Designing a nanobody against Emticicia adenosylmethionine decarboxylase

This site on adenosylmethionine decarboxylase from Emticicia posed a problem of mixed chemistry. Its largely helical surface set nonpolar side chains beside acids, amides and lysines, so a binder had to cover hydrocarbon without stranding polar groups away from water. The structures and outcomes described here were all predictions, with no measured affinity behind them.

Target sequence: MTYSKGLHILAEIDTTAIEALTDYAAAKQLLQKLIEKHRLTIVGEVFANFEGGGFTGVYCLTESHISIHTWPEFGRVTYDVFLSNFRNNNEAIVRDFHQELVAFFQPTALNLNELYR

Starting nanobody: QVKLEESGGGLVQAGGSLRLSCAASERSDSWRSMAWFRQAPGAEREFVAVIYLSIDLTYYADSVKGRFTISRDNAKVTVYLQMNNLKREDTAVYFCAVSELYIKSSAAVPNIYWGQGTQVTVSS

A model of the two together, with the target as the first chain:
């Protein structure tokens, strides 16, 4: 059995939807629902709102991770979604997370990188 | 061609309640939001409430928090707005909307389909 590389999507978003960047609550609930939808298992999580604005959040999953970081002062979000293909091919799931995050943050500009690792 | 049909508007005394309904003629798996907006005479259309269809998360304009409740049916083709403790300032035409995006607070969100509106009039 050879190691099967997983899809890793890394995104950089500029947005005018600043209200989505100042508190992690809504983004976290979106991720939680997507994790439930795809029957993924959470190993741990860290989410924090920063004084002065912005947030950081990470879900650690048995298959890897999802992270979001925001900078309201720049109208900017970065996120990455990585799921391994160890037991299952998870590529479609990675793309579903990406599509939902794009719809959530409403980009005026998007820089997207896809890697297999 | 989706059509949105609002109902439930009317005349009500201040402090009263109304329940608005919006039925979509068809469903699309690409819809992420159903929302209510309102437009008072001489004003711009303003956000009232939204429900995010895939995650059942709701958001409200500050002016209606605690008084209005948005909900939907299980088929995701009908959205409701329960309006309690109505005030004179709530008088407006109420519009149903659907979007492929997670509507935040602006009528300028692209890919919005609008209903025709239903009048709500709150008397003293």
């Amino acid at each position: 059995m050879t190691y099967s590389k997983g899809l890793h999507i890394l995104a950089e978003i500029d947005t005018t939807a600043i209200e989505a960047l100042t508190d992690y609550a809504a983004a976290k609930q979106l991720l939680q629902k997507l994790i439930e939808k795809h029957r993924l298992t959470i190993v741990g999580e860290v989410f924090a709102n920063f004084e002065g604005g912005g947030f950081t959040g990470v879900y650690c999953l048995t298959e890897s991770h999802i992270s979001i970081h925001t900078w309201p002062e720049f109208g900017r979000v970065t996120y990455d979604v990585f799921l391994s293909n160890f037991r299952n091919n998870n590529e479609a799931i990675v793309r579903d997370f990406h599509q939902e995050l794009v719809a959530f943050f409403q980009p005026t500009a998007l820089n997207l990188n896809e890697l297999y690792r | 061609q989706v059509k949105l049909e609002e109902s439930g508007g009317g005349l009500v005394q201040a402090g009263g309640s109304l329940r608005l309904s919006c039925a979509a003629s068809e469903r699309s798996d690409s819809w992420r939001s159903m929302a209510w907006f309102r437009q008072a005479p001489g004003a711009e259309r303003e956000f009232v409430a939204v429900i995010y269809l895939s995650i059942d998360l709701t958001y409200y304009a500050d002016s209606v928090k605690g008084r209005f409740t948005i909900s939907r049916d299980n088929a995701k083709v009908t959205v409701y707005l329960q309006m309690n403790n109505l005030k004179r300032e709530d008088t407006a035409v109420y519009f149903c909307a659907v979007s492929e995006l997670y509507i935040k607070s602006s009528a300028a969100v692209p890919n919005i389909y609008w209903g025709q509106g239903t009048q709500v009039t709150v008397s003293s």

Residues were numbered sequentially along each chain, not by an antibody convention. At the start, the binder's CDR1 loop paired Arg32 with target Glu100, while CDR2 laid Ile55 and Leu57 along the target helix spanning Ala26 to Lys33. In CDR3, Leu101 and Tyr102 met target Ala103, and Lys104 and Ser105 reached target Glu19. Each candidate was made from, and compared with, the best design so far, called the parent sequence.

Candidate 1 carried Tyr102Asn in CDR3. The tyrosine had rested against target Ala103 and Phe104 and hydrogen-bonded to Glu100, with its backbone bonding to Gln106. The candidate underperformed in silico. No reliable bound arrangement emerged, but a short amide probably could not cover the nonpolar surface and still reach the acid.

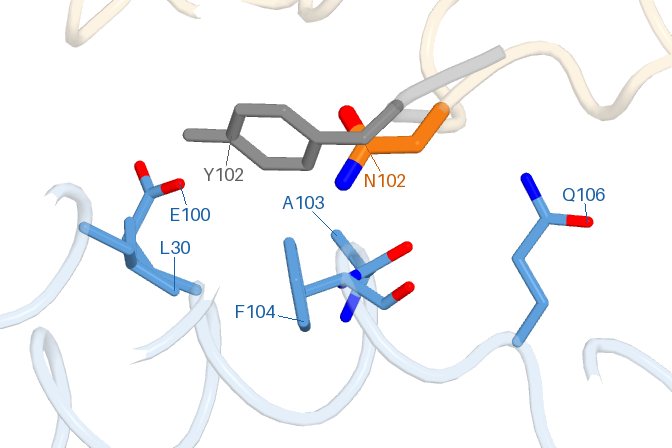
Tyr102Asn near target Glu100, Ala103 and Phe104, with the old side chain gray, the new one orange and target residues blue. Only one of the repeated predictions is pictured each time, with dashes for its possible hydrogen bonds; a bond that most other predictions lack is treated as absent in the text.

Candidate 2 introduced Ile55Trp in CDR2, where isoleucine had lain against target Leu30 and Lys33. It underperformed the parent sequence. Its placement on the target was uncertain, though the indole may have been too bulky for that spot on the helix.

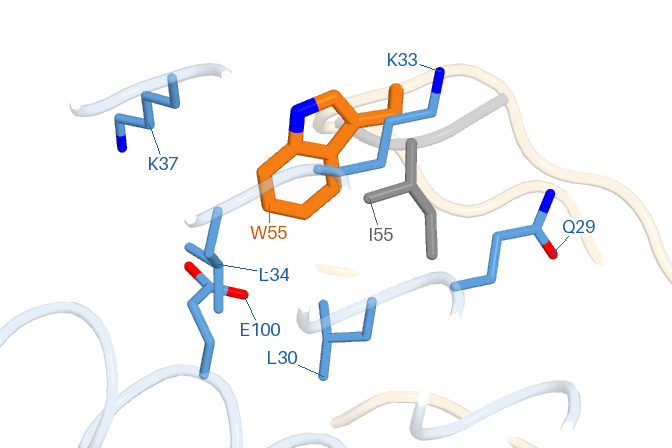
Ile55Trp beside target Leu30, Lys33 and Leu34.

In candidate 3, Leu57Thr replaced a CDR2 leucine that had contacted target Ala26 and Gln29. This mutation outperformed in silico and was carried forward. Threonine only grazed target Gln29 and Lys33, but binder Ile55 gained contact with target Leu34, and binder Tyr102 with target Leu30. The benefit may have come from these other residues settling against the helix.

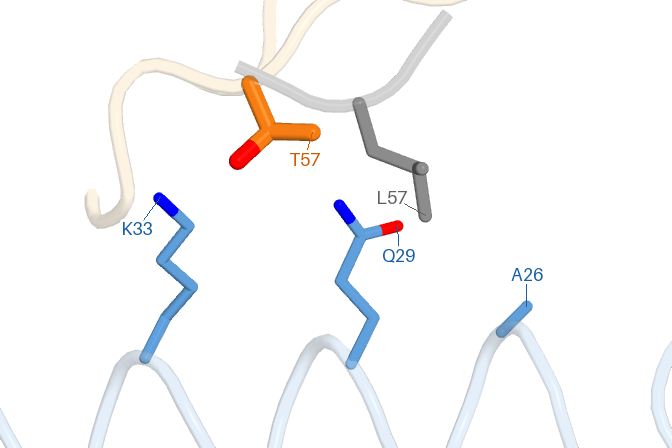
Leu57Thr with target Ala26, Gln29 and Lys33.

Candidate 4, Ile55Val, trimmed the side chain now touching target Leu30, Lys33 and Leu34. It performed about level with the parent sequence, which was retained. Valine kept the same partners, suggesting that a compact branched side chain sufficed where tryptophan had fared poorly.

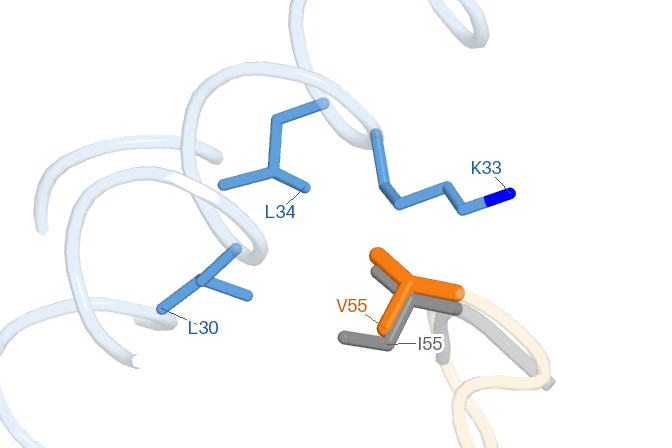
Ile55Val against target Leu30, Lys33 and Leu34.

Candidate 5 made Ser54Leu in CDR2, at a serine hydrogen-bonded to target Glu100. The computed outcome was essentially unchanged, and serine stayed. Leucine brushed target Leu30, Lys33 and Glu100. Binder Ile55 shifted from target Lys33 and Leu34 to Ala26 and Gln29, and binder Thr57 replaced binder Tyr59 as a hydrogen-bond partner of target Gln29. This rearrangement may have offset the lost serine bond.

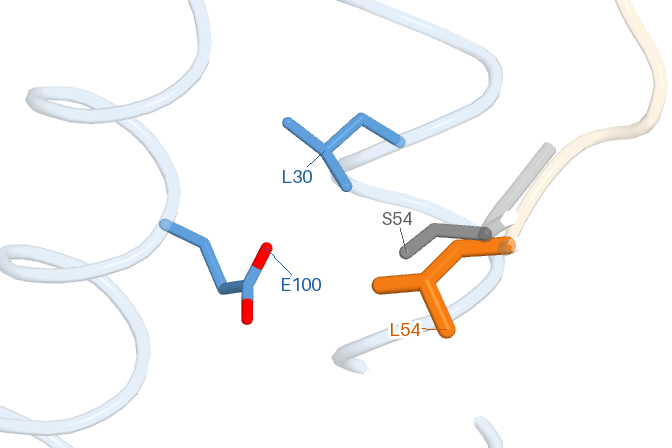
Ser54Leu near target Leu30 and Glu100, with the old binder overlaid on the new pose.

Candidate 6 combined Arg32Lys + Lys104Tyr + Ile112Ala. Binder Arg32 had formed a salt bridge with target Glu100. Binder Lys104 had touched target Ala20 and Phe104 and bonded to the latter's backbone, while the isoleucine had no persistent partner. The combination underperformed by a wide margin. It could not be placed reliably, and no single mutation could be blamed.

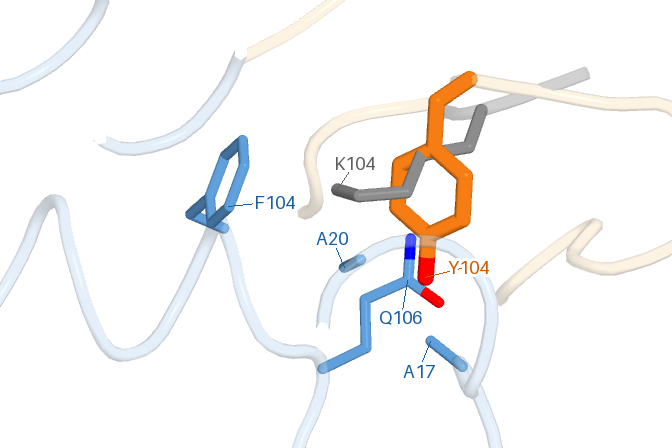
Lys104Tyr overlaid on the earlier pose, near target Ala17, Ala20, Phe104 and Gln106.

Candidate 7 carried Tyr102Lys. The tyrosine by now lay against target Leu30, Ala103 and Phe104, bonded to Glu100, and used its backbone to bond with Gln106 and the Ala103 backbone. In silico, lysine underperformed severely, leaving no dependable model of the complex. As with asparagine, loss of the broad ring was a likely cause, and a positive charge near the acid evidently did not compensate.

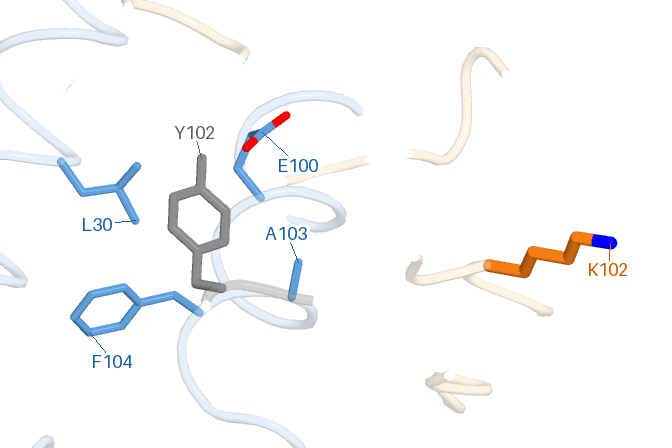
Tyr102Lys overlaid on the earlier pose, with target Leu30, Glu100, Ala103 and Phe104.

Candidate 8, Ser54Gly, removed the side chain that bonded to target Glu100. It greatly underperformed the parent sequence, and its binding geometry was unresolved. Because leucine had been tolerated, the missing hydrogen bond alone was a poor explanation. Glycine may instead have made CDR2 too flexible.

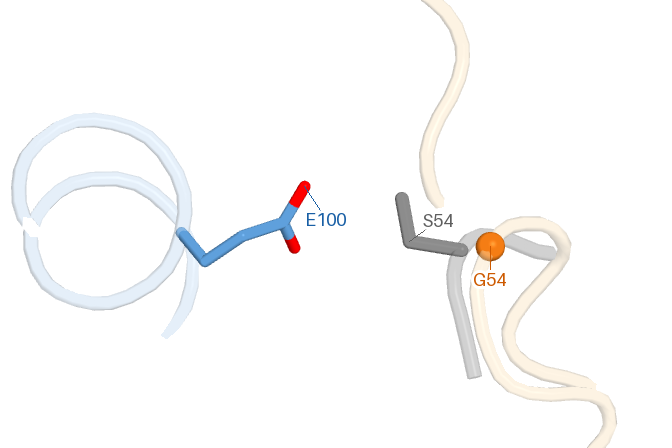
Ser54Gly overlaid on the earlier pose, beside target Glu100.

In candidate 9, Val109Gln changed a CDR3 valine that had only skimmed target Gln106. It outperformed in silico and became the parent sequence. Glutamine hydrogen-bonded to target Gln106, while binder Lys104 regained contact with target Glu19 and binder Ile55 lost target Leu34. A longer, polar side chain plausibly suited the target's amide, with which valine's side chain could not bond.

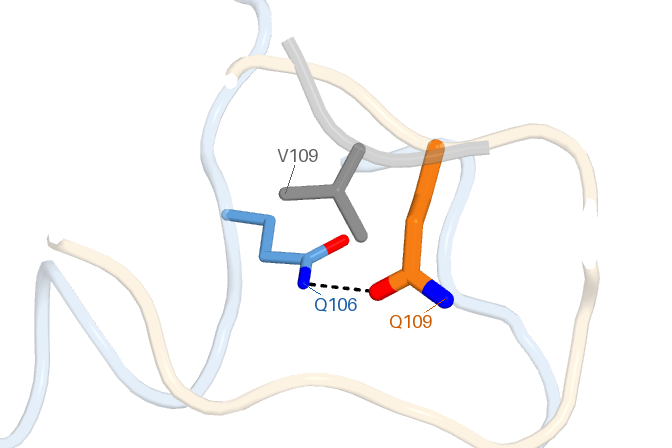
Val109Gln next to target Gln106.

Candidate 10 brought together Trp31Arg + Tyr52Arg + Thr57Leu. Neither aromatic residue, in CDR1 and CDR2 respectively, had engaged the target consistently, and the threonine had lightly touched target Gln29 and Lys33. The candidate outperformed the parent sequence, and all three mutations were kept.

Binder Arg31 formed salt bridges with target Asp96 and Glu100, and both leaned on and hydrogen-bonded to Gln99. Binder Arg52 also paired with target Glu100, while binder Arg32 gave up target Glu100 and Ala103. The restored leucine covered target Gln29, Leu30 and Lys33, and binder Ile55 recovered target Leu34. Long cationic side chains facing the acids were a plausible source of the gain, although no mutation was tested alone in this background.

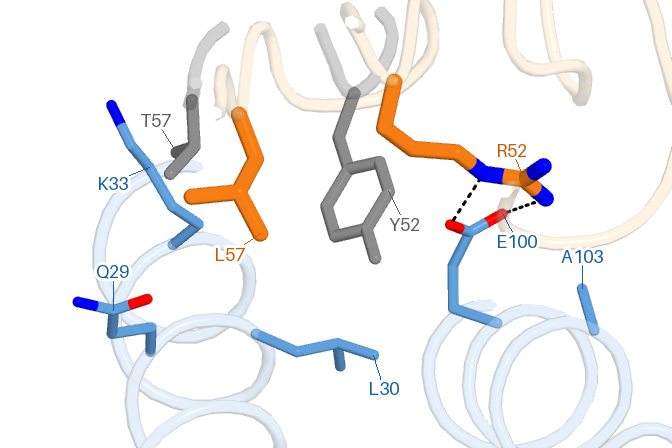
Thr57Leu and Tyr52Arg with target Gln29, Leu30, Lys33 and Glu100.

Candidate 11 made Lys104Arg, where lysine had hydrogen-bonded to the backbone of target Phe104. The prediction was roughly a tie, so lysine remained. Arginine preserved that bond and added packing and a salt bridge with target Glu19. These extra contacts did not explain the flat result.

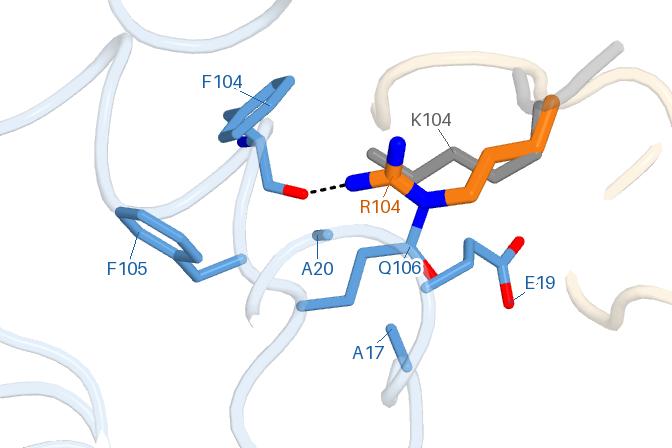
Lys104Arg among target Ala17, Glu19, Phe104 and Gln106.

Candidate 12 carried Leu57Met + Tyr102His + Lys104Ala. The leucine had covered target Gln29, Leu30 and Lys33, the tyrosine had pressed against Leu30, Glu100, Ala103 and Phe104, and the lysine had bonded to the Phe104 backbone. This set underperformed heavily in silico.

Methionine kept the leucine's partners. Histidine kept the tyrosine's hydrogen bonds but no longer packed against target Leu30 or Glu100, alanine made no lasting contact, and binder Ile55 also lost target Leu30. Thinner nonpolar coverage, the missing lysine bond or both could have been responsible.

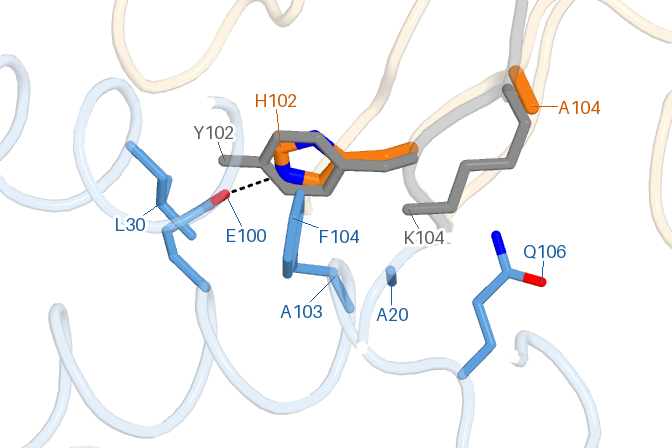
Tyr102His and Lys104Ala with target Leu30, Glu100, Ala103 and Phe104.

Candidate 13 was Ser54Phe + Leu57Met + Tyr102Arg. The serine had bonded to target Glu100, the leucine had lain along Gln29, Leu30 and Lys33, and the tyrosine had spanned Leu30, Glu100, Ala103 and Phe104. It fell far below the parent sequence in silico, with no trustworthy placement. Losing the tyrosine fitted the earlier pattern, but the other mutations may have contributed.

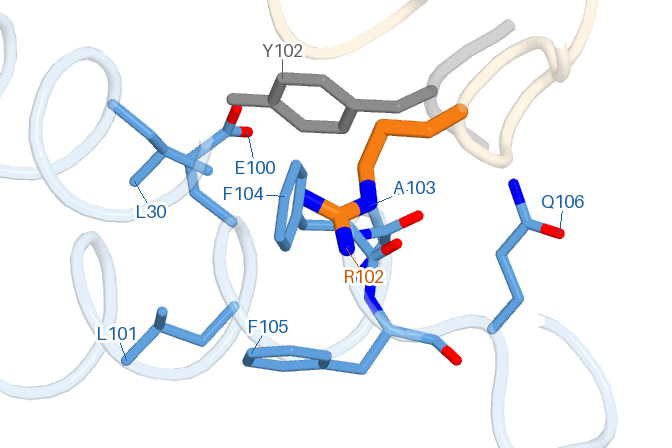
Tyr102Arg overlaid on the earlier pose, near target Leu30, Glu100, Ala103 and Phe104.

Candidate 14 combined Arg52Lys + Tyr59Lys + Lys104Ile. In that order, the old residues had supplied a salt bridge to target Glu100, a hydrogen bond to Gln29 and a bond to the Phe104 backbone. The candidate underperformed sharply, and its contacts could not be assigned. Disturbing polar links in CDR2 and CDR3 at once may have been too much, even with the charge at position 52 conserved.

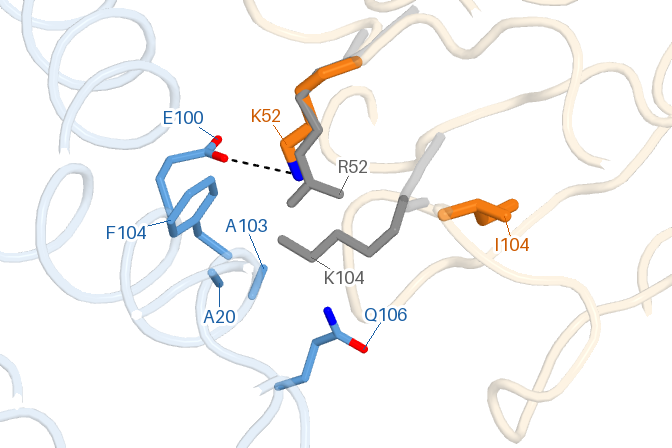
Arg52Lys and Lys104Ile with target Ala20, Glu100 and Phe104.

Candidate 15 introduced Arg31Thr + Tyr59Ile + Tyr102Thr. The arginine had engaged target Asp96, Gln99 and Glu100, binder Tyr59 had bonded to target Gln29, and binder Tyr102 had covered the patch around target Ala103. It underperformed by a large margin and gave no convincing complex. The shorter replacements probably could not reach the same partners, though their separate effects were unknown.

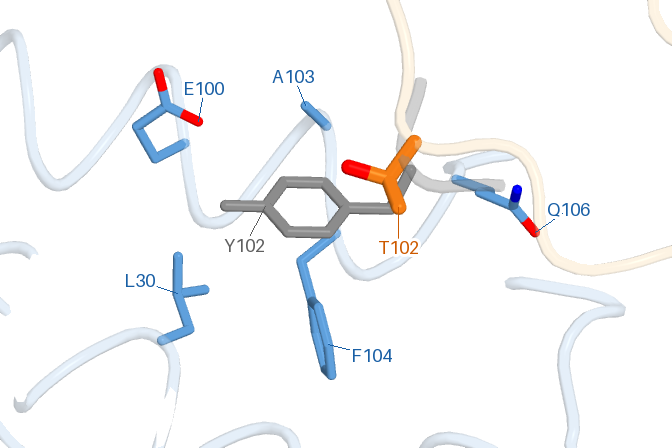
Tyr102Thr near target Leu30, Glu100, Ala103 and Phe104.

Candidate 16 carried Lys104Arg + Ser105Ala + Ala107Gly, all in CDR3. The lysine had bonded to the backbone of target Phe104, while the serine and alanine had no stable contacts in the parent sequence. This candidate outperformed in silico and was adopted. Arginine now rested on target Ala17 and hydrogen-bonded to Gln106, the new alanine grazed target Glu19, and glycine had no steady partner. Since Lys104Arg alone had been neutral, the neighbouring mutations probably mattered, perhaps by letting the loop present arginine differently.

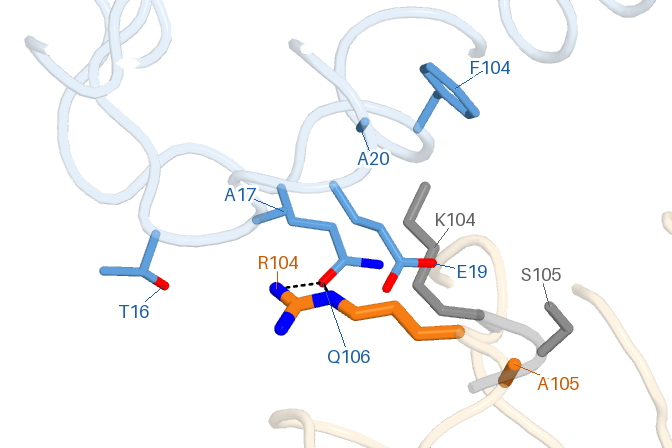
Lys104Arg and Ser105Ala with target Ala17, Glu19, Phe104 and Gln106.

Candidate 16 was the best design overall. It far outperformed the starting nanobody in silico, and its interface was predicted with confidence. It carried Trp31Arg + Tyr52Arg + Lys104Arg + Ser105Ala + Ala107Gly + Val109Gln, with position 57 back at leucine.

Final nanobody: QVKLEESGGGLVQAGGSLRLSCAASERSDSRRSMAWFRQAPGAEREFVAVIRLSIDLTYYADSVKGRFTISRDNAKVTVYLQMNNLKREDTAVYFCAVSELYIRASGAQPNIYWGQGTQVTVSS

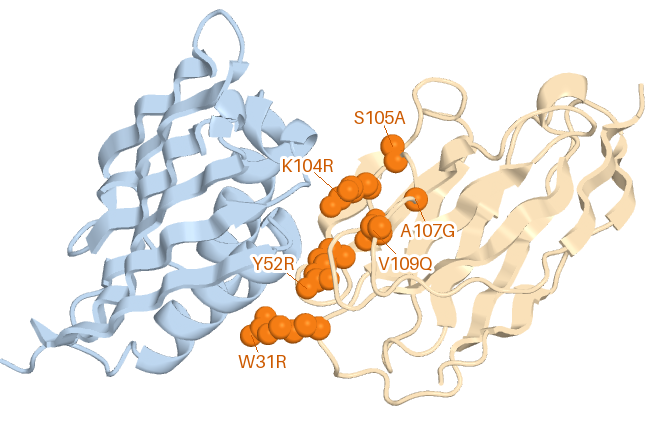
The whole final complex, with the target pale blue, the binder pale orange and side chains that differ from the start as orange spheres.

The predictions favored a binder centred on Tyr102, which covered target Leu30, Ala103 and Phe104 while hydrogen-bonding to Glu100. Around it they favored arginines at binder positions 31 and 52, introduced together, facing the acidic patch of target Asp96 and Glu100. The target helix from Ala26 to Leu34 was met by a compact branched residue at binder position 55, leucine or threonine at 57 depending on context, and a hydrogen-bonding tyrosine at 59. Binder position 54 accepted serine or leucine, and 104 suited a long cationic hydrogen-bond donor. Glutamine at 109 helped when introduced, although its bond to target Gln106 was not among the final contacts. The predictions disfavored replacing binder Tyr102, placing tryptophan at 55 or glycine at 54, and changing several established polar contacts at once.